# Changing a nanobody against an Imm33 protein

Our target is an immunity protein Imm33 domain-containing protein from Paracidovorax.

Target sequence: MHPDRKVICEKYGSKYHEFLEELNVGVNIESLEMTPVYGVRINPASGTSGWYIWGGSYSEDEDFFKPIHGFHLVRKYPGLSKYLALAPGFKFIVDGDGYEDVWFDSSSLKRAGQSGAG

Starting nanobody, numbered sequentially along the chain: QVQLQESGGGLVQAGGSLRLSCAASGSIDGIAHMTWYRQAPGKQREWVATMPRDGRLNYASSVEGRFTLSRDNAKNTVYLQMNSLKPEDTAVYYCNLYYDFVPYWGQGTQVTVSS

The two are predicted to dock like this:
């Protein structure tokens, strides 16, 4: 169903961490029209995937991220789906001209989820 | 907090060169992702070049071969050397630093290339 998720995990040396599309993702949905698009996967809590995804600018305001189910994110932004099985601790940036970077950052595992949305 | 200051813009004739600087100051532990963008009047902002943490340089196809990134880690500064400038390169050039989960944006520096 999602062979590109396995490809991304192998390319960047991540264990495959299944993304259950019924779980919440923390998203600023309006910002996803902007570039760059950033993603960070923290340790998930009950009902969440650990993902926080946004574009352009960042805010620590408690209402910056809203919970949506993963299937809504994947439907609206299918190009992001391939990153979603990256393990907690992984981050990505996607930008113009096909630019992509993915890496592990252990500080992501110490970060508390903003508002608990994701 | 992190502050970014672009400099080095100006007016230059076609075929000329400029060097832009993006100096980062504040509470940072070295350079992470530094990216140059440009925006001409009435156009969308365009990605120009990125220096990620691993130092592997990436350029938009419109500037590859003419523009070169470099860094001075002691000054927390990334440079964009722009050679063989064309009128199409006229824009405000912005730098962006992605550091510790937060993207920071500079105020921009104007580059004008006259024919």
């Amino acid at each position: 169903m999602h062979p590109d998720r396995k490809v991304i995990c192998e390319k960047y040396g991540s264990k495959y961490h299944e993304f259950l599309e019924e779980l919440n993702v923390g998203v600023n949905i309006e910002s996803l029209e902007m570039t760059p698009v950033y993603g960070v996967r923290i340790n998930p809590a009950s009902g969440t995937s650990g993902w926080y995804i946004w574009g352009g600018s960042y805010s620590e305001d408690e209402d910056f991220f809203k919970p949506i189910h993963g299937f809504h994110l994947v439907r609206k932004y299918p190009g992001l789906s391939k990153y979603l099985a990256l393990a907690p601790g992984f981050k990505f940036i996607v930008d113009g001209d096909g630019y992509e970077d993915v890496w592990f950052d252990s500080s992501s595992l110490k970060r508390a989820g903003q508002s608990g949305a994701g | 907090q992190v502050q970014l200051q672009e400099s080095g813009g100006g007016l230059v004739q076609a075929g000329g060169s400029l060097r832009l600087s993006c100096a980062a100051s504040g509470s940072i532990d070295g350079i992470a992702h530094m990216t140059w963008y440009r925006q001409a009047p009435g156009k969308q902002r365009e990605w120009v070049a990125t220096m990620p943490r691993d130092g592997r340089l990436n350029y938009a196809s419109s500037v590859e071969g003419r523009f070169t990134l470099s860094r001075d880690n002691a000054k927390n500064t990334v440079y964009l050397q722009m050679n063989s400038l064309k009128p199409e390169d006229t824009a405000v050039y912005y730098c962006n630093l992605y550091y510790d989960f937060v993207p920071y944006w500079g105020q921009g520096t104007q580059v004008t290339v006259s024919s």

All structures and binding effects here are computed rather than measured, so they may be mistaken.

## 1. T50R, N96Y and F101S

We begin with three changes. The binder's T50, in CDR2, rests on target Y99. In CDR3, N96 grazes target Y38, while F101 lies against target V40, K91, S107, S108 and R111.

Set this variant against its parent, the starting design, and the predicted advantage goes heavily to the parent. No reliable pose emerges. Serine may leave the phenylalanine's patch uncovered, though either larger replacement could also crowd the interface.

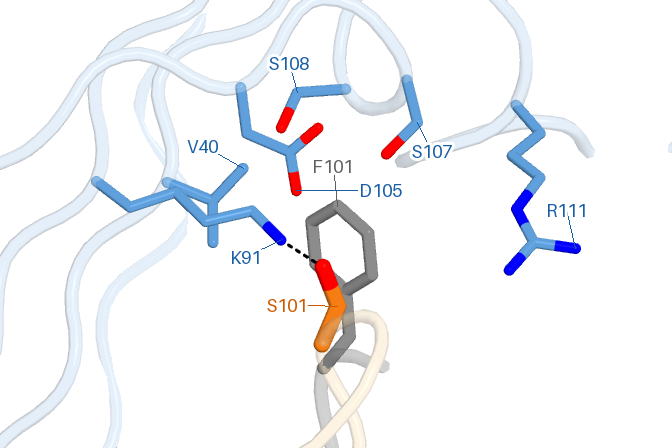
Here is F101S, old side chain gray and new orange, with target residues including V40, K91 and R111 in blue. Dashes in these pictures mark polar contacts in a single prediction; the text follows the consensus of the predictions, so the two can differ.

## 2. R53E and Y59I

Both changes fall in CDR2, where R53 leans on target W103 and Y59 just brushes target D97.

The variant's predicted affinity drops sharply, and its placement is uncertain. Perhaps glutamate is unwelcome near the target's acidic D101 and D105, but we cannot separate that from Y59I.

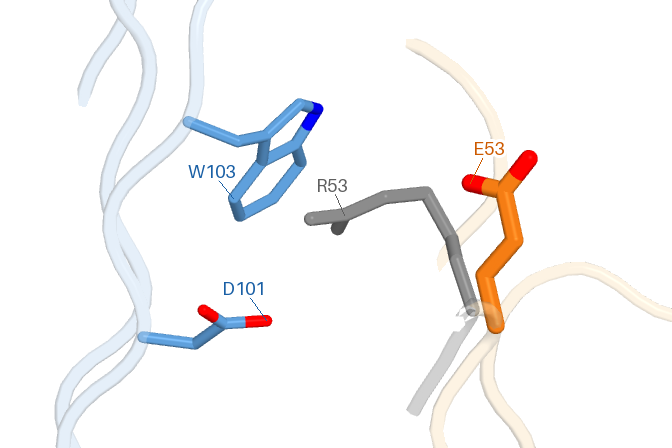
R53E is laid onto the parent's pose, beside target D101 and W103.

## 3. P52T and R53K

This time position 53, which meets target W103, keeps its positive charge. Its neighbour P52 skims target Y99 and D101.

Modelled with the target, the variant seems a weaker binder. K53 only grazes target D105, and T52 target D101. The binder's D100 gains a backbone hydrogen bond to target K91, but its H33 and W47 lose some packing. Arginine's flat end may suit a tryptophan ring better than lysine does, or proline may help shape the loop.

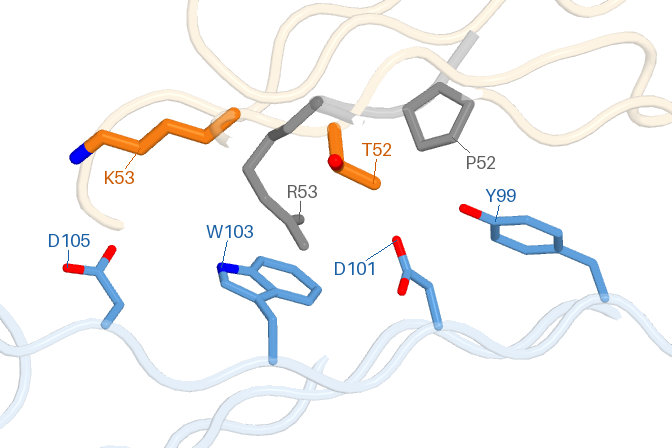
R53K and P52T appear with target Y99, D101, W103 and D105.

## 4. I31D, N58F and F101W

Now each CDR takes a change. I31 has no steady partner, N58 lies on target Y99, and F101 covers the patch around target V40 and R111.

Should the binder carry all three, its affinity is expected to rise greatly, and this variant becomes the parent. W101 keeps target V40 and R111 and trades the other contacts for I42, Y52, W54, Y58 and F65. F58 stays on target Y99, and D31 hydrogen-bonds to target W103, though close to the like charge of D105. A broader ring reaching an aromatic pocket is a plausible explanation, but the changes share the credit.

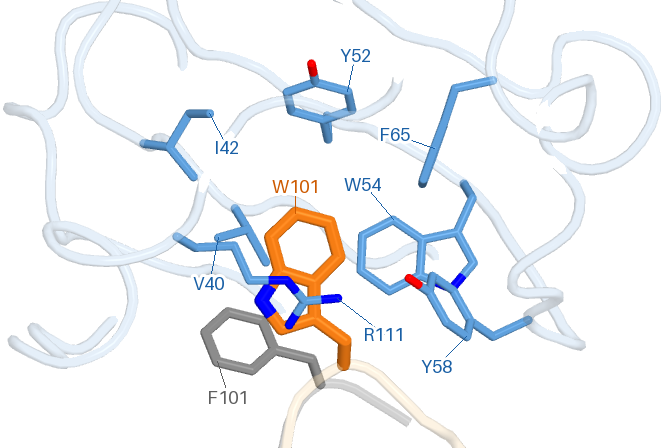
F101W sits among target V40, I42, Y52, W54, Y58, F65 and R111.

## 5. Y98H and D100I

In CDR3, Y98 nestles against target Y38, W54, I93 and W103, and D100 forms a salt bridge with target R111.

Between variant and parent, the prediction strongly favors the parent. We have no dependable pose to inspect. Histidine, smaller and more polar, may fit that hydrophobic surface poorly, and isoleucine cannot form the salt bridge.

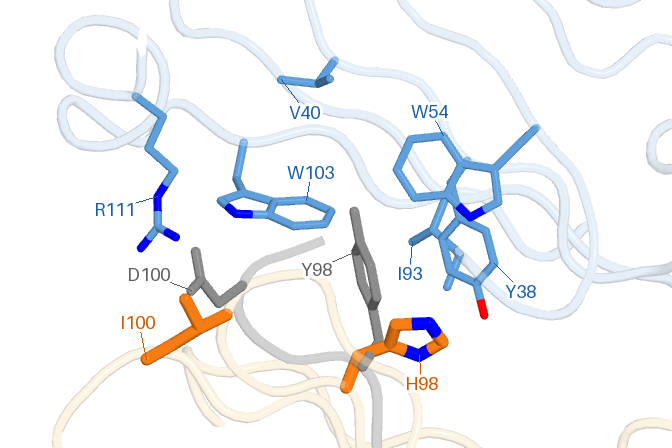
Y98H and D100I are drawn with target Y38, W54, I93, W103 and R111.

## 6. P52V, F58W and V102L

The binder's P52 lightly touches target Y99 and D101, and F58 sits on that same tyrosine. Over in CDR3, V102 meets target Y58.

Computed affinity decreases steeply, with no convincing arrangement of the complex. All three replacements are hydrophobic, so added bulk or altered loop shape may be responsible.

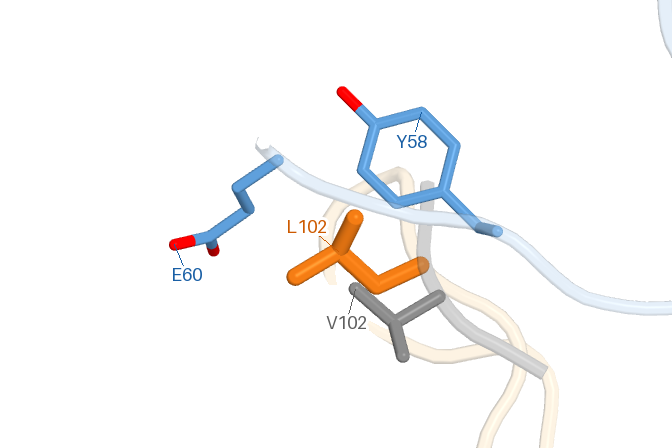
We see V102L beside target Y58 and E60.

## 7. Y98V and P103F

These CDR3 residues share target Y38. Y98 also reaches target W54, I93 and W103, while P103 reaches target S57 and Y58.

In the model, this looks like a far weaker binder, without a settled pose. Valine probably cannot span the tyrosine's surface, and losing proline may loosen the loop.

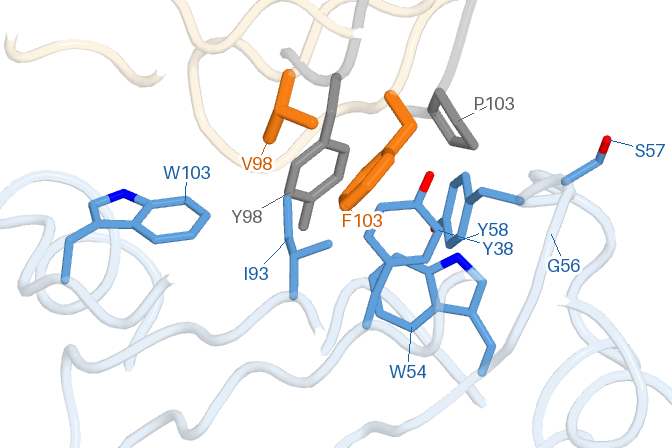
P103F and Y98V appear with target Y38, W54, S57, Y58, I93 and W103.

## 8. D31S, R53S and R56P

Here we remove three binder charges. D31 hydrogen-bonds to target W103, R53 now only brushes that ring, and R56, in CDR2, pairs with target D101.

With these changes, affinity is expected to fall a long way. S31 scarcely reaches target D105, while S53 and P56 have no steady partners. Binder D100 gains a backbone bond to target K91, but packing thins elsewhere. The lost salt bridge and tryptophan contacts plausibly both matter.

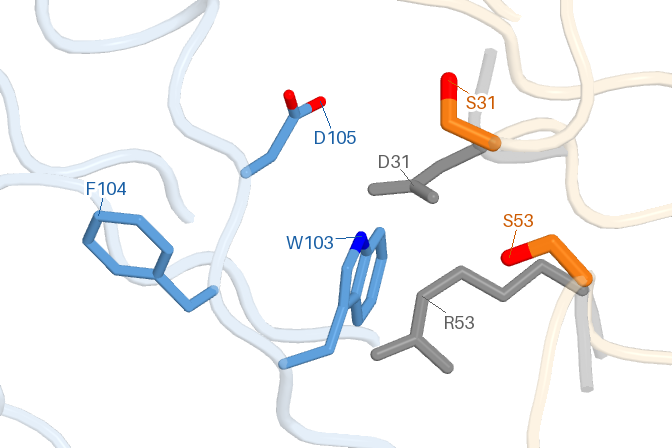
D31S and R53S are shown near target W103, F104 and D105.

## 9. P52L, F58T and N96G

Of these binder residues, F58 makes the firmest contact, on target Y99. P52 skims target Y99 and D101, and N96 skims target Y38.

Against the parent, the variant is at a large predicted disadvantage, and its position is unresolved. Threonine offers less surface than an aromatic ring, and glycine might make the base of CDR3 too flexible.

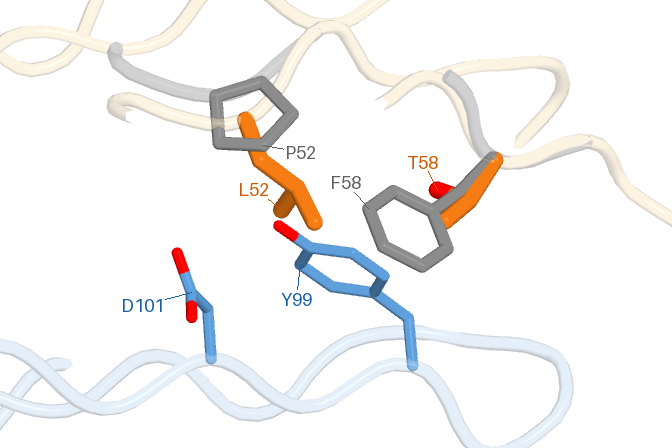
P52L and F58T are overlaid on the parent's pose, with target Y99 and D101.

## 10. T50Y and Y59S

Back in CDR2, the small T50 tucks against target Y99, while Y59 makes marginal contact with target D97.

The variant's predicted affinity declines greatly, and we get no trustworthy pose. Both arginine and tyrosine at position 50 accompany large losses, which suggests limited room, although neither comes alone.

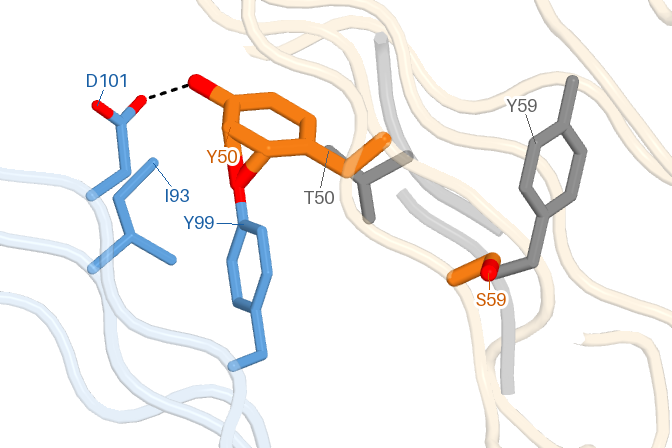
T50Y and Y59S appear alongside target I93, Y99 and D101.

## 11. D100G and P103Q

Recall that in CDR3, D100 makes the salt bridge to target R111, and P103 rests on target Y38, S57 and Y58.

Modelled in complex, this variant appears to bind more strongly, and we carry both changes forward in the new parent. G100 hydrogen-bonds through its backbone to target K91. Q103 keeps target Y38 and S57 and bonds to the backbone of Y58. Binder H33 gains a hydrogen bond to target Y99, although H33 and Y98 leave target I93, and Y98 also leaves target W54. The new polar contacts may outweigh those losses, and neither the salt bridge nor the proline seems essential.

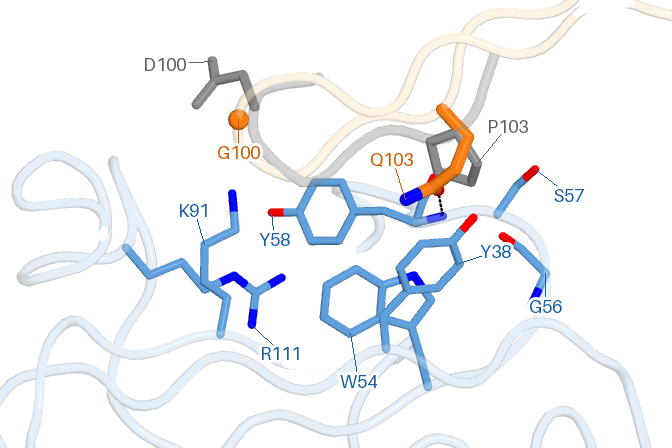
P103Q and D100G are drawn with target Y38, S57, Y58, K91 and R111.

## 12. H33R, T50A and W101F

H33, in CDR1, hydrogen-bonds to target Y99 and D101 and leans on target W103. T50 also meets that tyrosine, and W101 occupies the aromatic pocket.

Give the binder these changes, and its affinity is predicted to fall sharply. R33 forms a salt bridge with target D101, and A50 still touches target Y99. But F101 misses target I42, Y52 and F65, and the framework's Y37 and R45 lose hydrogen bonds to target D95 and T35. A less well filled pocket and a shifted framework may both contribute.

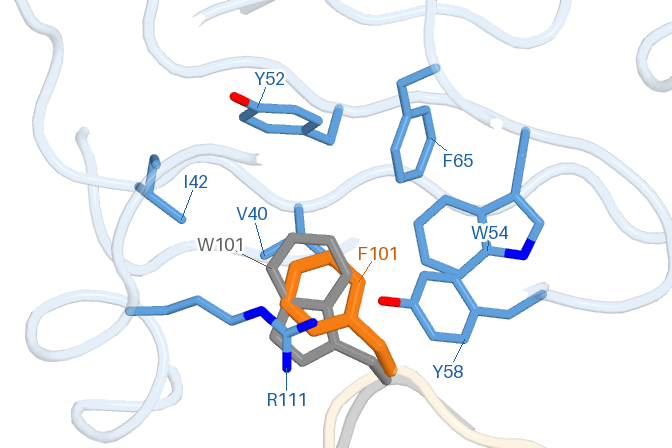
W101F is shown among target V40, I42, Y52, W54, Y58, F65 and R111.

## 13. H33R, N96Q and V102R

Again we replace H33, the partner of target Y99, D101 and W103. In CDR3, N96 and V102 only graze target Y38 and Y58, respectively.

In predicted binding, the parent beats this variant by a wide margin. With no credible pose, contacts cannot tell us why, though two long, charged arginines may be hard to accommodate.

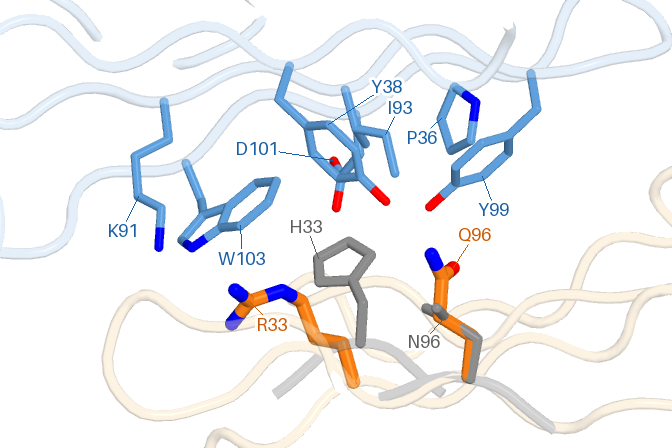
H33R and N96Q are placed on the parent's pose, near target Y38, Y99, D101 and W103.

## 14. Y98F and W101F

Two CDR3 aromatics become phenylalanine. Y98 currently lies against target Y38, K91 and W103, and W101 sits in the pocket that includes target F65.

The variant's computed affinity goes down substantially. F98 touches target Y38, W54, I93 and W103, while F101 loses only target F65. Binder H33 trades its bond to target Y99 for packing on I93, and framework contacts with target D95 and T35 diminish. The hydroxyl or the larger ring may matter, but such modest differences hardly explain the size of the drop.

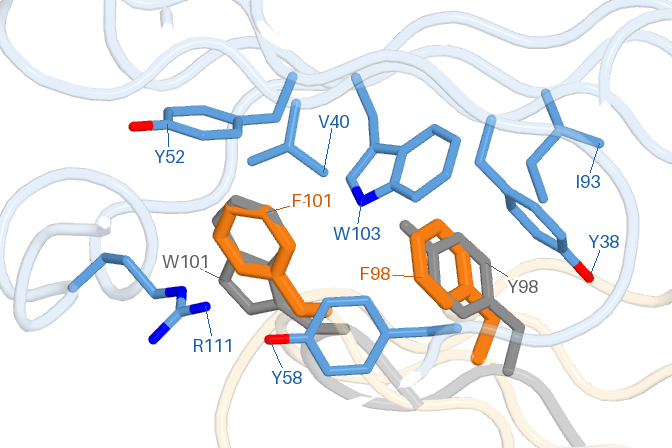
W101F and Y98F appear with target Y38, V40, Y52, Y58, I93 and W103.

## 15. Y59W, N96F and Y98L

The binder's Y59 and N96 have only glancing contacts, with target D97 and Y38. Y98 presses on target Y38, K91 and W103.

As modelled, the variant seems to bind much more weakly, and it finds no clear placement. Leucine may be a poor substitute for a flat ring, or the two enlarged side chains may crowd their neighbours.

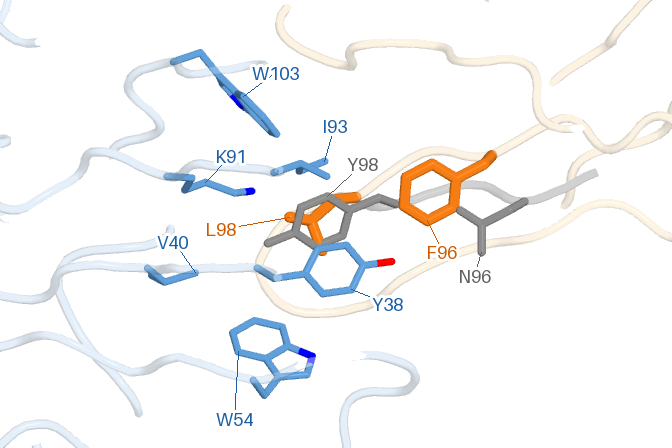
Y98L and N96F are seen with target Y38, W54, K91, I93 and W103.

## 16. D31R, H33M and P52H

In this parent, D31 merely sits near the like-charged target D105. H33 bonds to target Y99 and D101, both of which P52 brushes.

Should the binder take these changes, we expect a large fall in affinity. R31 finds no steady partner, and M33 rests on target I93 and W103 without histidine's hydrogen bonds. H52 bonds to target D101, and Q103 to target W54, but R56 loses its salt bridge and F58 leaves target Y99. The new bonds apparently fail to replace the old network.

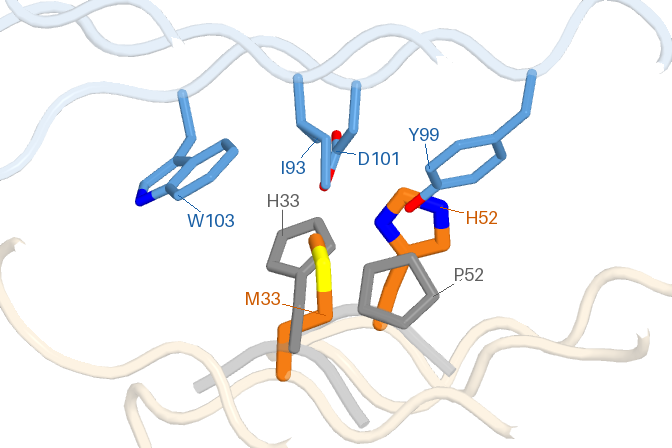
H33M and P52H are drawn beside target I93, Y99, D101 and W103.

## 17. H33R and W101F

We change H33, with its bonds to target Y99 and D101, and the pocket residue W101, this time leaving binder T50 alone.

Variant against parent, the predicted advantage lies firmly with the parent, and it is large. R33 makes its salt bridge to target D101, but F101 misses target F65. Despite some new contacts from binder Y37 and Y98, the framework again lets go of target D95 and T35. So T50A is not needed for a large loss, though these two changes remain entangled.

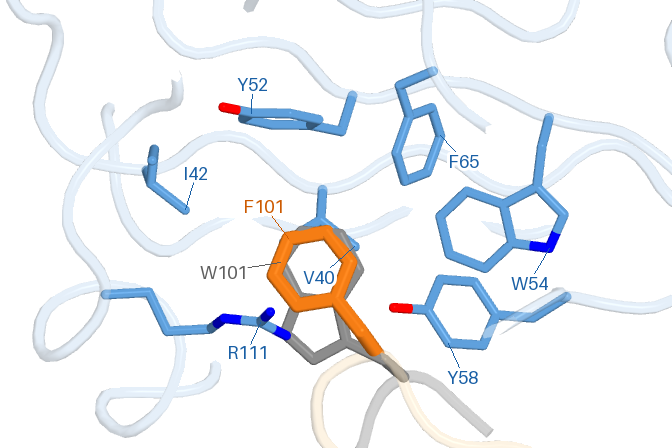
W101F appears with target V40, I42, Y52, W54, Y58, F65 and R111.

## What this target wants

The best design overall is variant 11, which carries I31D, N58F, D100G, F101W and P103Q. It is predicted to bind far better than the start, with a confidently modelled interface.

Final sequence: QVQLQESGGGLVQAGGSLRLSCAASGSIDGDAHMTWYRQAPGKQREWVATMPRDGRLFYASSVEGRFTLSRDNAKNTVYLQMNSLKPEDTAVYYCNLYYGWVQYWGQGTQVTVSS

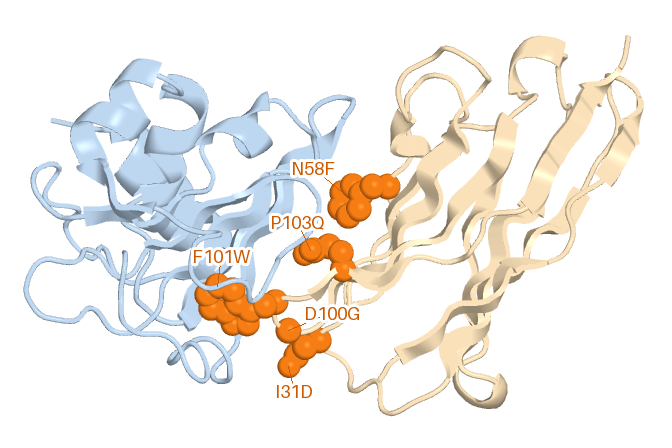
The whole final complex shows the target in pale blue, the binder in pale orange and the changed side chains as orange spheres.

Changes always come in groups here, so our lessons about single positions are inferences. In CDR3, the predictions favor tryptophan at 101 for the pocket lined by target V40, I42, Y52, W54, Y58 and F65, and tyrosine at 98 against target Y38 and W103. They also favor glycine at 100 paired with glutamine at 103, bonding to target K91 and Y58.

Around target Y99, D101 and W103, they favor a mixed surface on the binder: H33 for hydrogen bonds, a small T50, an aromatic F58, R53 on the tryptophan and R56 for the salt bridge. The role of binder D31 is unclear. The framework contributes too, with Y37, R45, W47 and S61 holding target T35, P36 and D95 to D97.

What the predictions disfavor are combinations that shrink binder position 101, replace H33, P52, R53 or Y98, or add bulk at 50 or 96. A new salt bridge is no assurance of better predicted binding when the surrounding packing and hydrogen bonds are lost.